The target is gluconokinase from Autobranchia.

Target sequence: MIFVIMGVCGSGKSTVGSALAEKLEVAFRDADDFHSKENKEKMSQGIPLTDRDRLPWLLAIHEYMRWLSQGGKSGVVTCSALKKMYRDILVHGSPLASCHDLGIQDIVFVLLHGDREVLQERMRLRQGHFMPSTLLDSQLATLERPTNDEKCVQLDINQPCEDLVEQIIGKTKVLL

Starting minibinder sequence: SELKYFDFDEENELDDLRRMLAPIRRRRAKFKRVRAKSSSPEDIEILDIIIKTLKQVAEDAREAIREVLAQ

Structure prediction before any mutation:
Amino acid sequence: MIFVIMGVCGSGKSTVGSALAEKLEVAFRDADDFHSKENKEKMSQGIPLTDRDRLPWLLAIHEYMRWLSQGGKSGVVTCSALKKMYRDILVHGSPLASCHDLGIQDIVFVLLHGDREVLQERMRLRQGHFMPSTLLDSQLATLERPTNDEKCVQLDINQPCEDLVEQIIGKTKVLL
Amino acid sequence: SELKYFDFDEENELDDLRRMLAPIRRRRAKFKRVRAKSSSPEDIEILDIIIKTLKQVAEDAREAIREVLAQ
């Protein structure tokens, strides 16, 4: 089972993802570690990434997850994965629906969601006073919630990390 | 560099690397066939990126194999 912990900034993806990986004794990877040198340079210069910039990045993550799946291995990846197109690339290795017949079958998305006020407060506490709310608002506007045809569990972040981890394990056992 | 996050089995690293190549080559060949039949410039651009990415992953795996065999 491959867990993709998704959600906007302030949702606690790294905290929940690392705790889940520790409990299951599996590998933990942050999707941002898969960025090319070119993308990292753009980000360091404050240049926003386009969907075309993201495609090679999402494909690299897809190849890692495919290797896990083919080896019968489990893992946890944190990725905001805000658009269905991004999730399609992660599962299928292509944004083109005509090419979706070779997808990974053992991925589950875990959406960490909360009210804007909860997310804003978490960002303020982690980032201090510097982080502008415009990033959160942009990501909330971008978020396309998983549809019924996607393997996803959705969890409210307004609870302890331990309880979120237990719910992920409990809810995904049924999807096995 | 793309492979540094993969957790290869130390006892079977060579076999793990070799097993990832055939699936990558198969998928790359499929995307090449789809590209050849496409008349959409936007789709062709996307497919070229996918094909190039799979080529790079395969080249990284072959390089890693050569390094293992050189030890």

All structures and binding outcomes here are computer predictions, not measurements.

## Mutant 1: position 6

Q: What does arginine in place of the binder's Phe6 do to predicted affinity?

A: It leaves it about unchanged. In the binder's opening loop, Phe6 rests against the target's Glu63, Tyr64 and Trp67, while arginine finds no steady partner. The binder's Tyr5 also loses some contacts, so this loop packing appears dispensable. The starting design remains the running best.

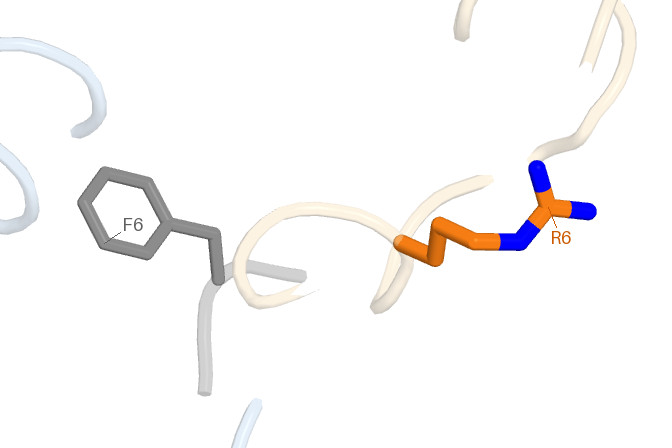
Arginine (orange) in place of Phe6 (gray), with the old binder laid onto the new pose; target residues, blue in the close-ups, are too distant to appear here. The close-ups each come from a single predicted structure, whose polar contacts are dashed; the discussion ignores those that don't recur across predictions.

## Mutant 2: position 27

Q: Does glutamine in place of the binder's Arg27 improve predicted binding?

A: No, it stays about the same. Arg27, in helix 1, forms a salt bridge with the target's Glu63 but lies against the target's similarly charged Arg66. Glutamine only grazes the target's Arg66 and His92. Losing an attraction and a repulsion together may even out. The edit is dropped.

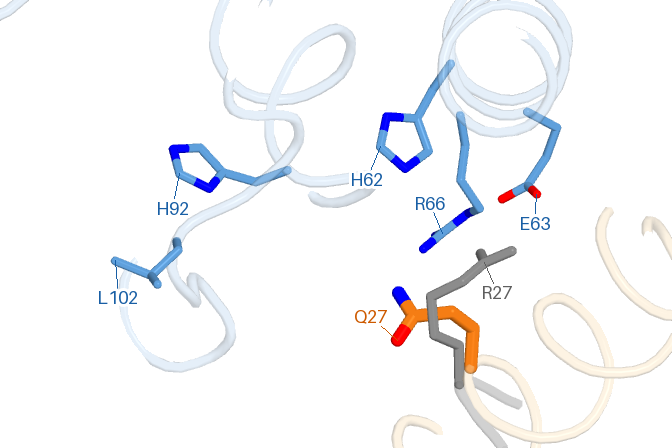
Glutamine in place of Arg27, with the target's Glu63, Arg66 and His92.

## Mutant 3: position 7

Q: Would serine in place of the binder's Asp7 help or hurt the modelled interaction?

A: Neither, really. From the loop, Asp7 pairs with the charge of the target's Arg29, touches its Trp67 and makes a backbone hydrogen bond to its Lys73. Serine holds none of these steadily, which suggests they add little overall. The running best keeps Asp7.

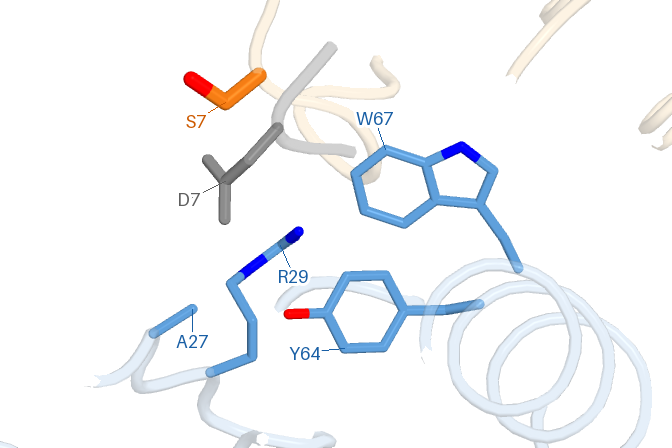
Serine in place of Asp7, with the target's Arg29, Tyr64 and Trp67.

## Mutant 4: position 50

Q: With arginine in place of Ile50, is the binder expected to bind less or more avidly than the running best?

A: Far less avidly, by the prediction. Ile50, in helix 2, nestles against the target's Leu59 and Ser94. Arginine still meets Leu59 and hydrogen-bonds to the backbone of the target's Gly93, but the binder's Phe31 and Leu47 come away from the target's Ser94 and Leu96, respectively. A long, charged side chain probably fits poorly in this largely nonpolar patch. Ile50 stays.

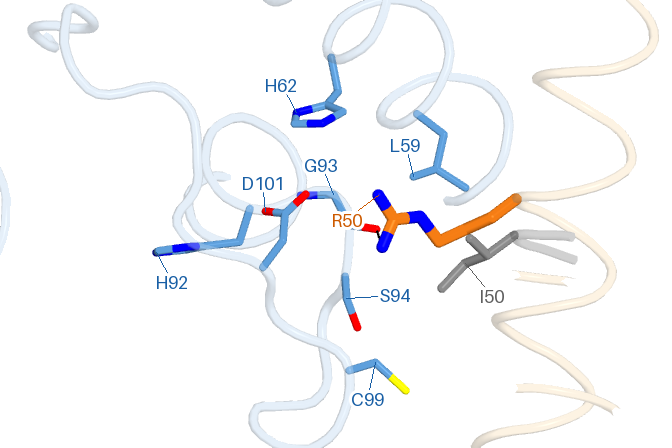
Arginine in place of Ile50, with the target's Leu59, Gly93 and Ser94.

## Mutant 5: position 49

Q: With methionine in place of the binder's Ile49, does predicted binding go down?

A: No, it stays level. Both side chains reach from helix 2 to the target's Arg52, Leu55 and Pro56. The flexible methionine apparently covers this surface as well as the branched isoleucine does. The edit is not kept.

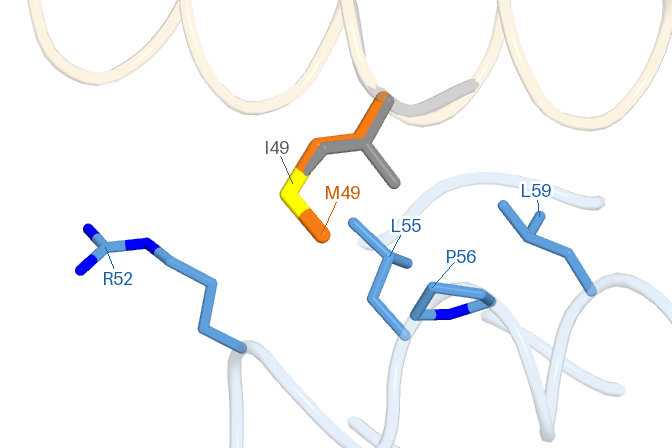
Methionine in place of Ile49, with the target's Arg52, Leu55 and Pro56.

## Mutant 6: position 23

Q: Would aspartate in place of the binder's Pro23 hurt how it sticks in the model?

A: No, it is predicted to help. Pro23, in helix 1, leans on the target's Gln70, whereas aspartate forms a salt bridge with the target's Arg66. That charge pairing is a likely reason, though removing a proline may also suit the helix. This mutant becomes the running best.

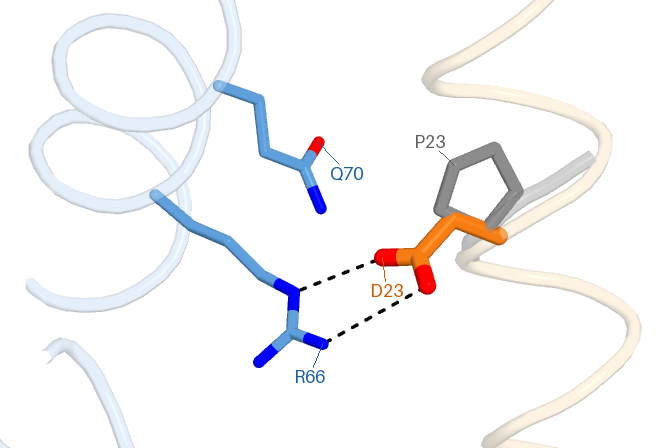
Aspartate in place of Pro23, with the target's Arg66 and Gln70.

## Mutant 7: position 46

Q: What does methionine in place of the binder's Ile46 do to computed affinity?

A: It leaves it much as it is. Ile46, in helix 2, touches the target's Arg52, Pro95 and Leu96. Methionine keeps Pro95 and trades the others for the target's Leu55, seemingly an even exchange of packing. Ile46 is retained.

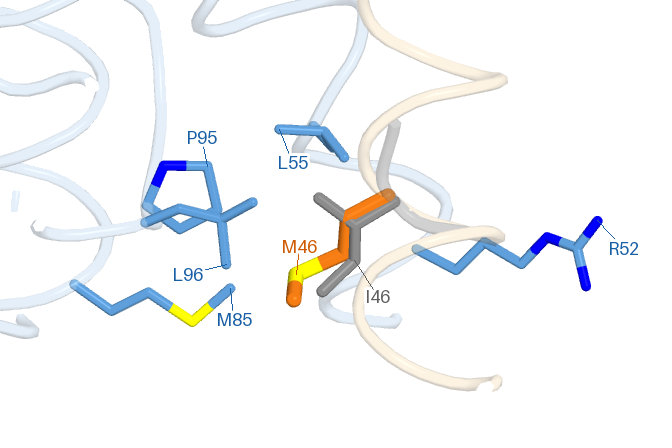
Methionine in place of Ile46, with the target's Arg52, Leu55, Pro95 and Leu96.

## Mutant 8: position 43

Q: Does isoleucine in place of the binder's Asp43 strengthen predicted binding?

A: No, it stays about the same. Either residue lies against the target's Leu96 from helix 2. A hydrophobic side chain might seem the better neighbour for leucine, but it picks up no new partner. The edit is set aside.

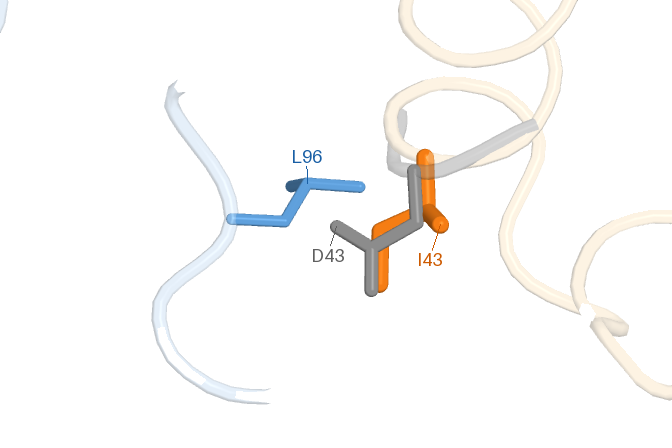
Isoleucine in place of Asp43, with the target's Leu96.

## Mutant 9: position 50

Q: Would valine in place of the binder's Ile50 help or hurt the predicted interaction?

A: Neither. The shorter valine loses touch with the target's Ser94 but still meets its Leu59. Taken with the arginine mutant, this suggests the site accepts a slightly smaller nonpolar residue much more readily than a long, charged one. The running best is unchanged.

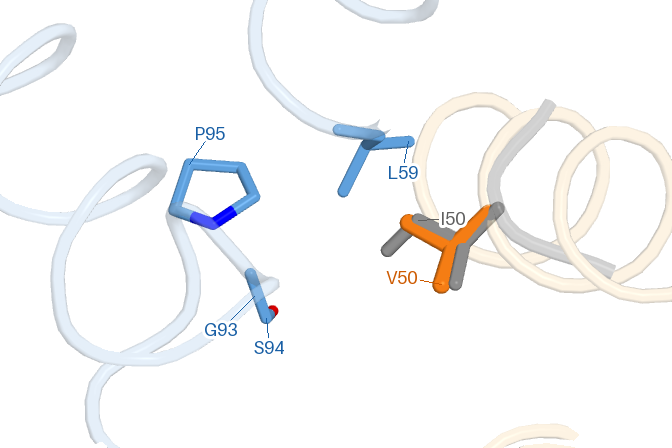
Valine in place of Ile50, with the target's Leu59 and Ser94.

## Mutant 10: position 20

Q: With isoleucine in place of Met20, is the binder predicted to bind less or more avidly than the running best?

A: About equally avidly, in the model. Both residues offer a nonpolar surface from helix 1 to the target's Trp67. In the binder's loop, a backbone hydrogen bond to the target's Arg29 passes from Tyr5 to Lys4, and Tyr5 shifts its other contacts, with no evident net effect. Met20 stays.

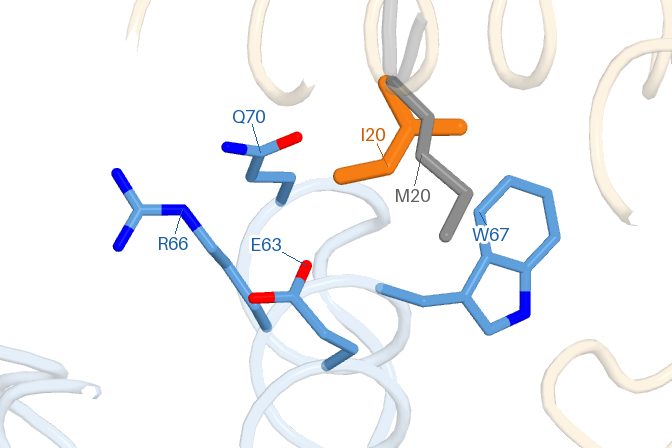
Isoleucine in place of Met20, with the target's Glu63, Arg66, Trp67 and Gln70.

## Mutant 11: position 5

Q: With glycine in place of the binder's Tyr5, does modelled binding fall?

A: No, it holds level. Tyr5 lies across the target's Arg29, Asp33 and Phe34 and hydrogen-bonds to Arg29 and Asp33, while glycine merely brushes the target's Arg29 and Tyr64. The binder's Arg27 and Lys30 gain contact with the target's Leu102, which might compensate, or the loop may simply contribute little. The edit is not carried forward.

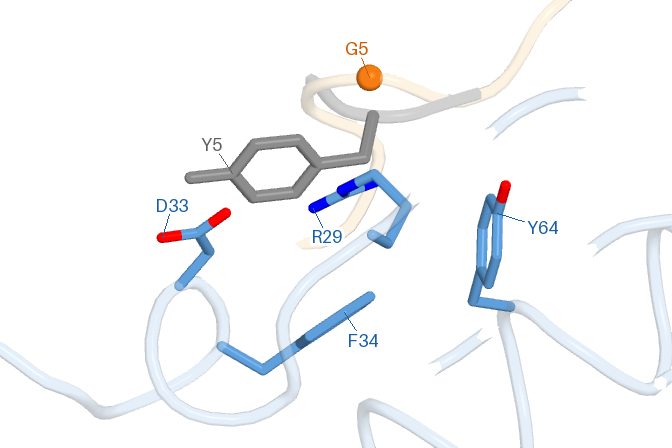
Glycine in place of Tyr5, with the target's Arg29, Asp33, Phe34 and Tyr64.

## Mutant 12: position 16

Q: Would glutamate in place of the binder's Asp16 weaken its predicted hold on the target?

A: No, it is expected to strengthen it. Asp16, in helix 1, scarcely reaches the target's Trp67. Glutamate hydrogen-bonds to that tryptophan and forms a salt bridge with the target's Lys73. The charge is the same, so the extra reach probably explains the gain. The edit joins Asp23 in the running best.

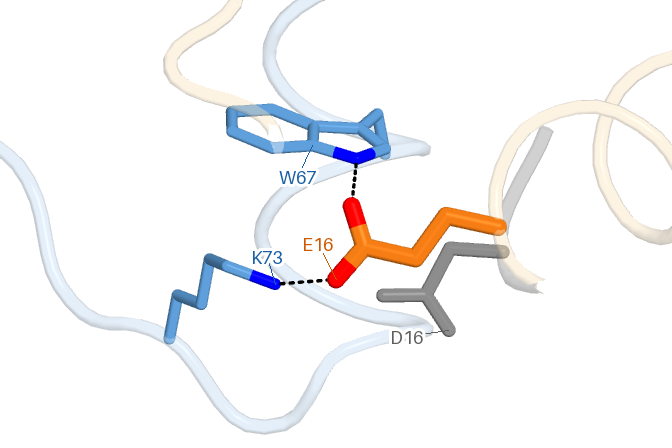
Glutamate in place of Asp16, with the target's Trp67 and Lys73.

## Mutant 13: position 23

Q: What does tyrosine in place of the binder's Asp23 do to predicted affinity?

A: It lowers it. In the running best, Asp23 has a salt bridge to the target's Arg66 and a hydrogen bond to its Gln70. Tyrosine lies against Arg66 and hydrogen-bonds to it, while the binder's Arg27 loses its packing there. As with proline, a neutral residue seems to serve less well than a negative one. Asp23 stays.

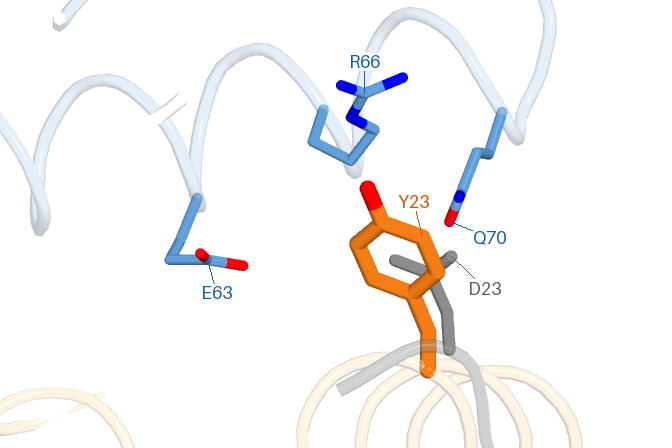
Tyrosine in place of Asp23, with the target's Glu63, Arg66 and Gln70.

## Mutant 14: position 57

Q: Does histidine in place of the binder's Val57 improve computed binding?

A: Yes, predicted binding goes up. Val57, in helix 2, touches the target's Glu63, whereas histidine settles against its Leu59. The binder's Ile24 now meets Glu63, and its Thr53 meets the target's Pro56. Better packing across both helices may outweigh a drawback, the binder's Asp23 coming near the like-charged Glu63. This mutant becomes the running best.

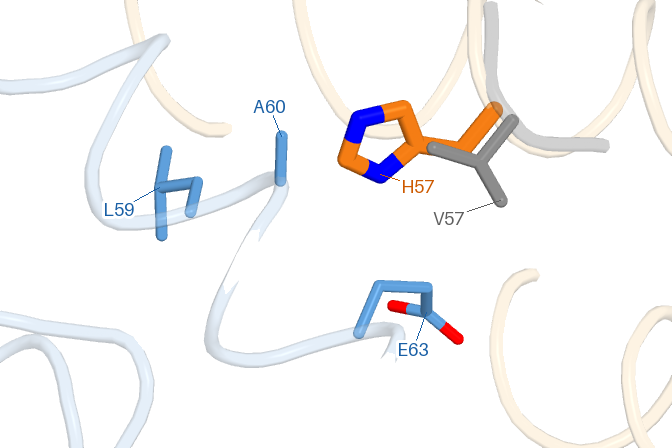
Histidine in place of Val57, with the target's Leu59, Ala60 and Glu63.

## Mutant 15: position 45

Q: Would aspartate in place of the binder's Glu45 help or hurt the modelled interaction?

A: Neither, really. Glu45, in helix 2, lies along the target's Arg52 and forms a salt bridge with it. The shorter aspartate gives up the packing but keeps the bridge, so length appears to matter little here. Glu45 is retained.

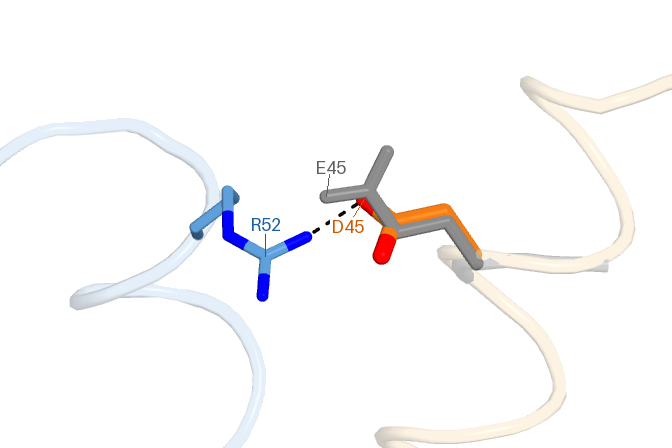
Aspartate in place of Glu45, with the target's Arg52.

## Mutant 16: position 47

Q: With alanine in place of Leu47, is the binder expected to bind less or more avidly than the running best?

A: About as avidly, by the prediction. Leu47 reaches from helix 2 to the target's Leu96, and alanine makes no lasting contact. The binder's Asp43 and Ile46 also touch Leu96, perhaps making Leu47 redundant. The edit is dropped.

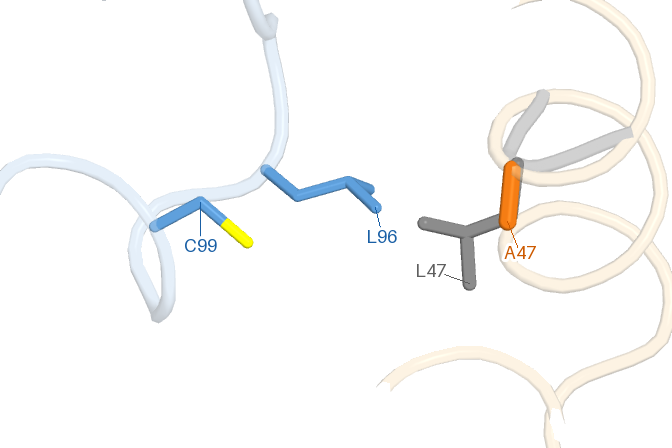
Alanine in place of Leu47, with the target's Leu96 and Cys99.

## Mutant 17: position 27

Q: With tryptophan in place of the binder's Arg27, does predicted binding go down?

A: Yes, it drops sharply. Tryptophan spreads over the target's His62, Arg66, Leu102 and Gly103, and the salt bridge to its Glu63 disappears. Glutamine loses that bridge harmlessly in an earlier mutant, so bulk is the likelier cause. The ring may displace helix 1: the binder's Glu16 loses the target's Trp67 and Lys73, and the binder's Met20 also leaves Trp67. New contacts elsewhere do not make up the loss, and Arg27 stays.

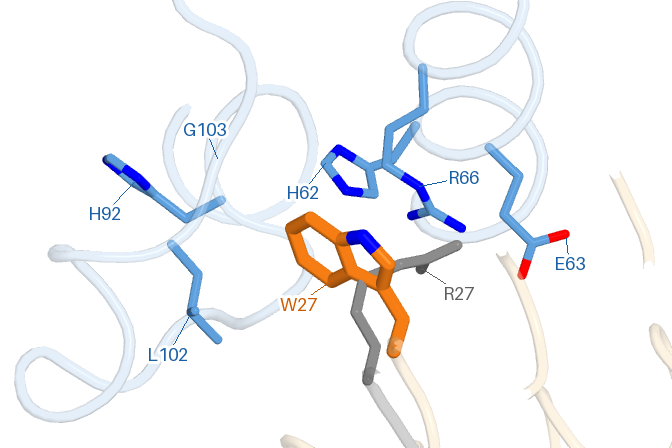
Tryptophan in place of Arg27, with the target's His62, Glu63, Arg66, Leu102 and Gly103.

## Mutant 18: position 20

Q: Now that the binder carries Glu16 and His57, would isoleucine in place of its Met20 hurt predicted binding?

A: No, it likely has no real effect. Isoleucine again takes over methionine's contact with the target's Trp67. Among other shifts, the binder's Glu16 loses its salt bridge to the target's Lys73, hinting that this bridge alone is not decisive. The edit is not kept.

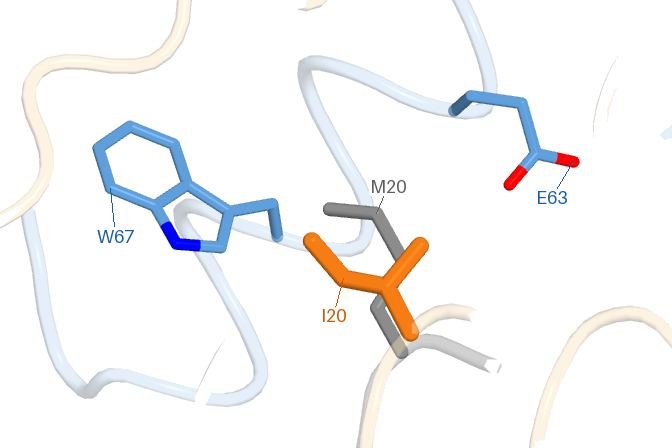
Isoleucine in place of Met20, with the target's Glu63 and Trp67.

## The resulting design

The overall best is mutant 14, with glutamate in place of Asp16, aspartate in place of Pro23 and histidine in place of Val57. Its predicted binding is far better than the starting design's, and its interface is modelled with confidence.

Final sequence: SELKYFDFDEENELDELRRMLADIRRRRAKFKRVRAKSSSPEDIEILDIIIKTLKQHAEDAREAIREVLAQ

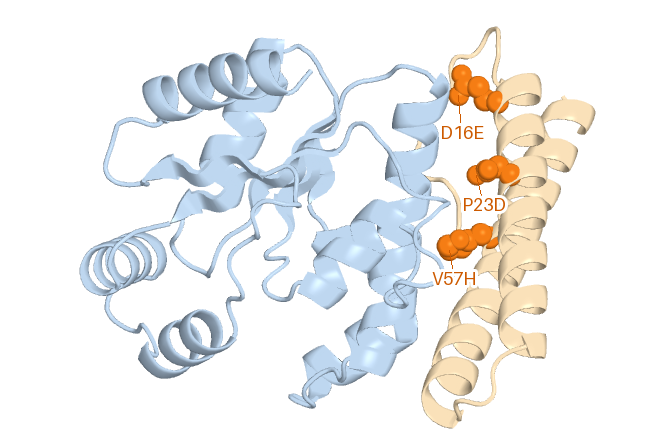
The whole final complex, with the target pale blue, the binder pale orange and the side chains that differ from the start as orange spheres.

## What this target wants

On binder helix 1, the predictions favor acidic side chains that reach their partners: glutamate at 16 for the target's Trp67 and Lys73, and aspartate at 23 for its Arg66 and Gln70. Between them, methionine or isoleucine at 20 covers Trp67 about equally well.

On helix 2, they favor histidine over valine at 57 and a compact nonpolar residue, isoleucine or valine, at 50, both facing the target's Leu59. Binder positions 46 and 49 extend the packing with isoleucine or methionine, and either acid at 45 pairs with the target's Arg52. Binder positions 5, 6, 7, 43 and 47 tolerate the single edits tried, even where contacts vanish.

The predictions argue against arginine at binder position 50, tryptophan at 27, and proline or tyrosine instead of aspartate at 23. Large side chains at 27 and 50 make contacts of their own, but appear to do so at the expense of the surrounding interface.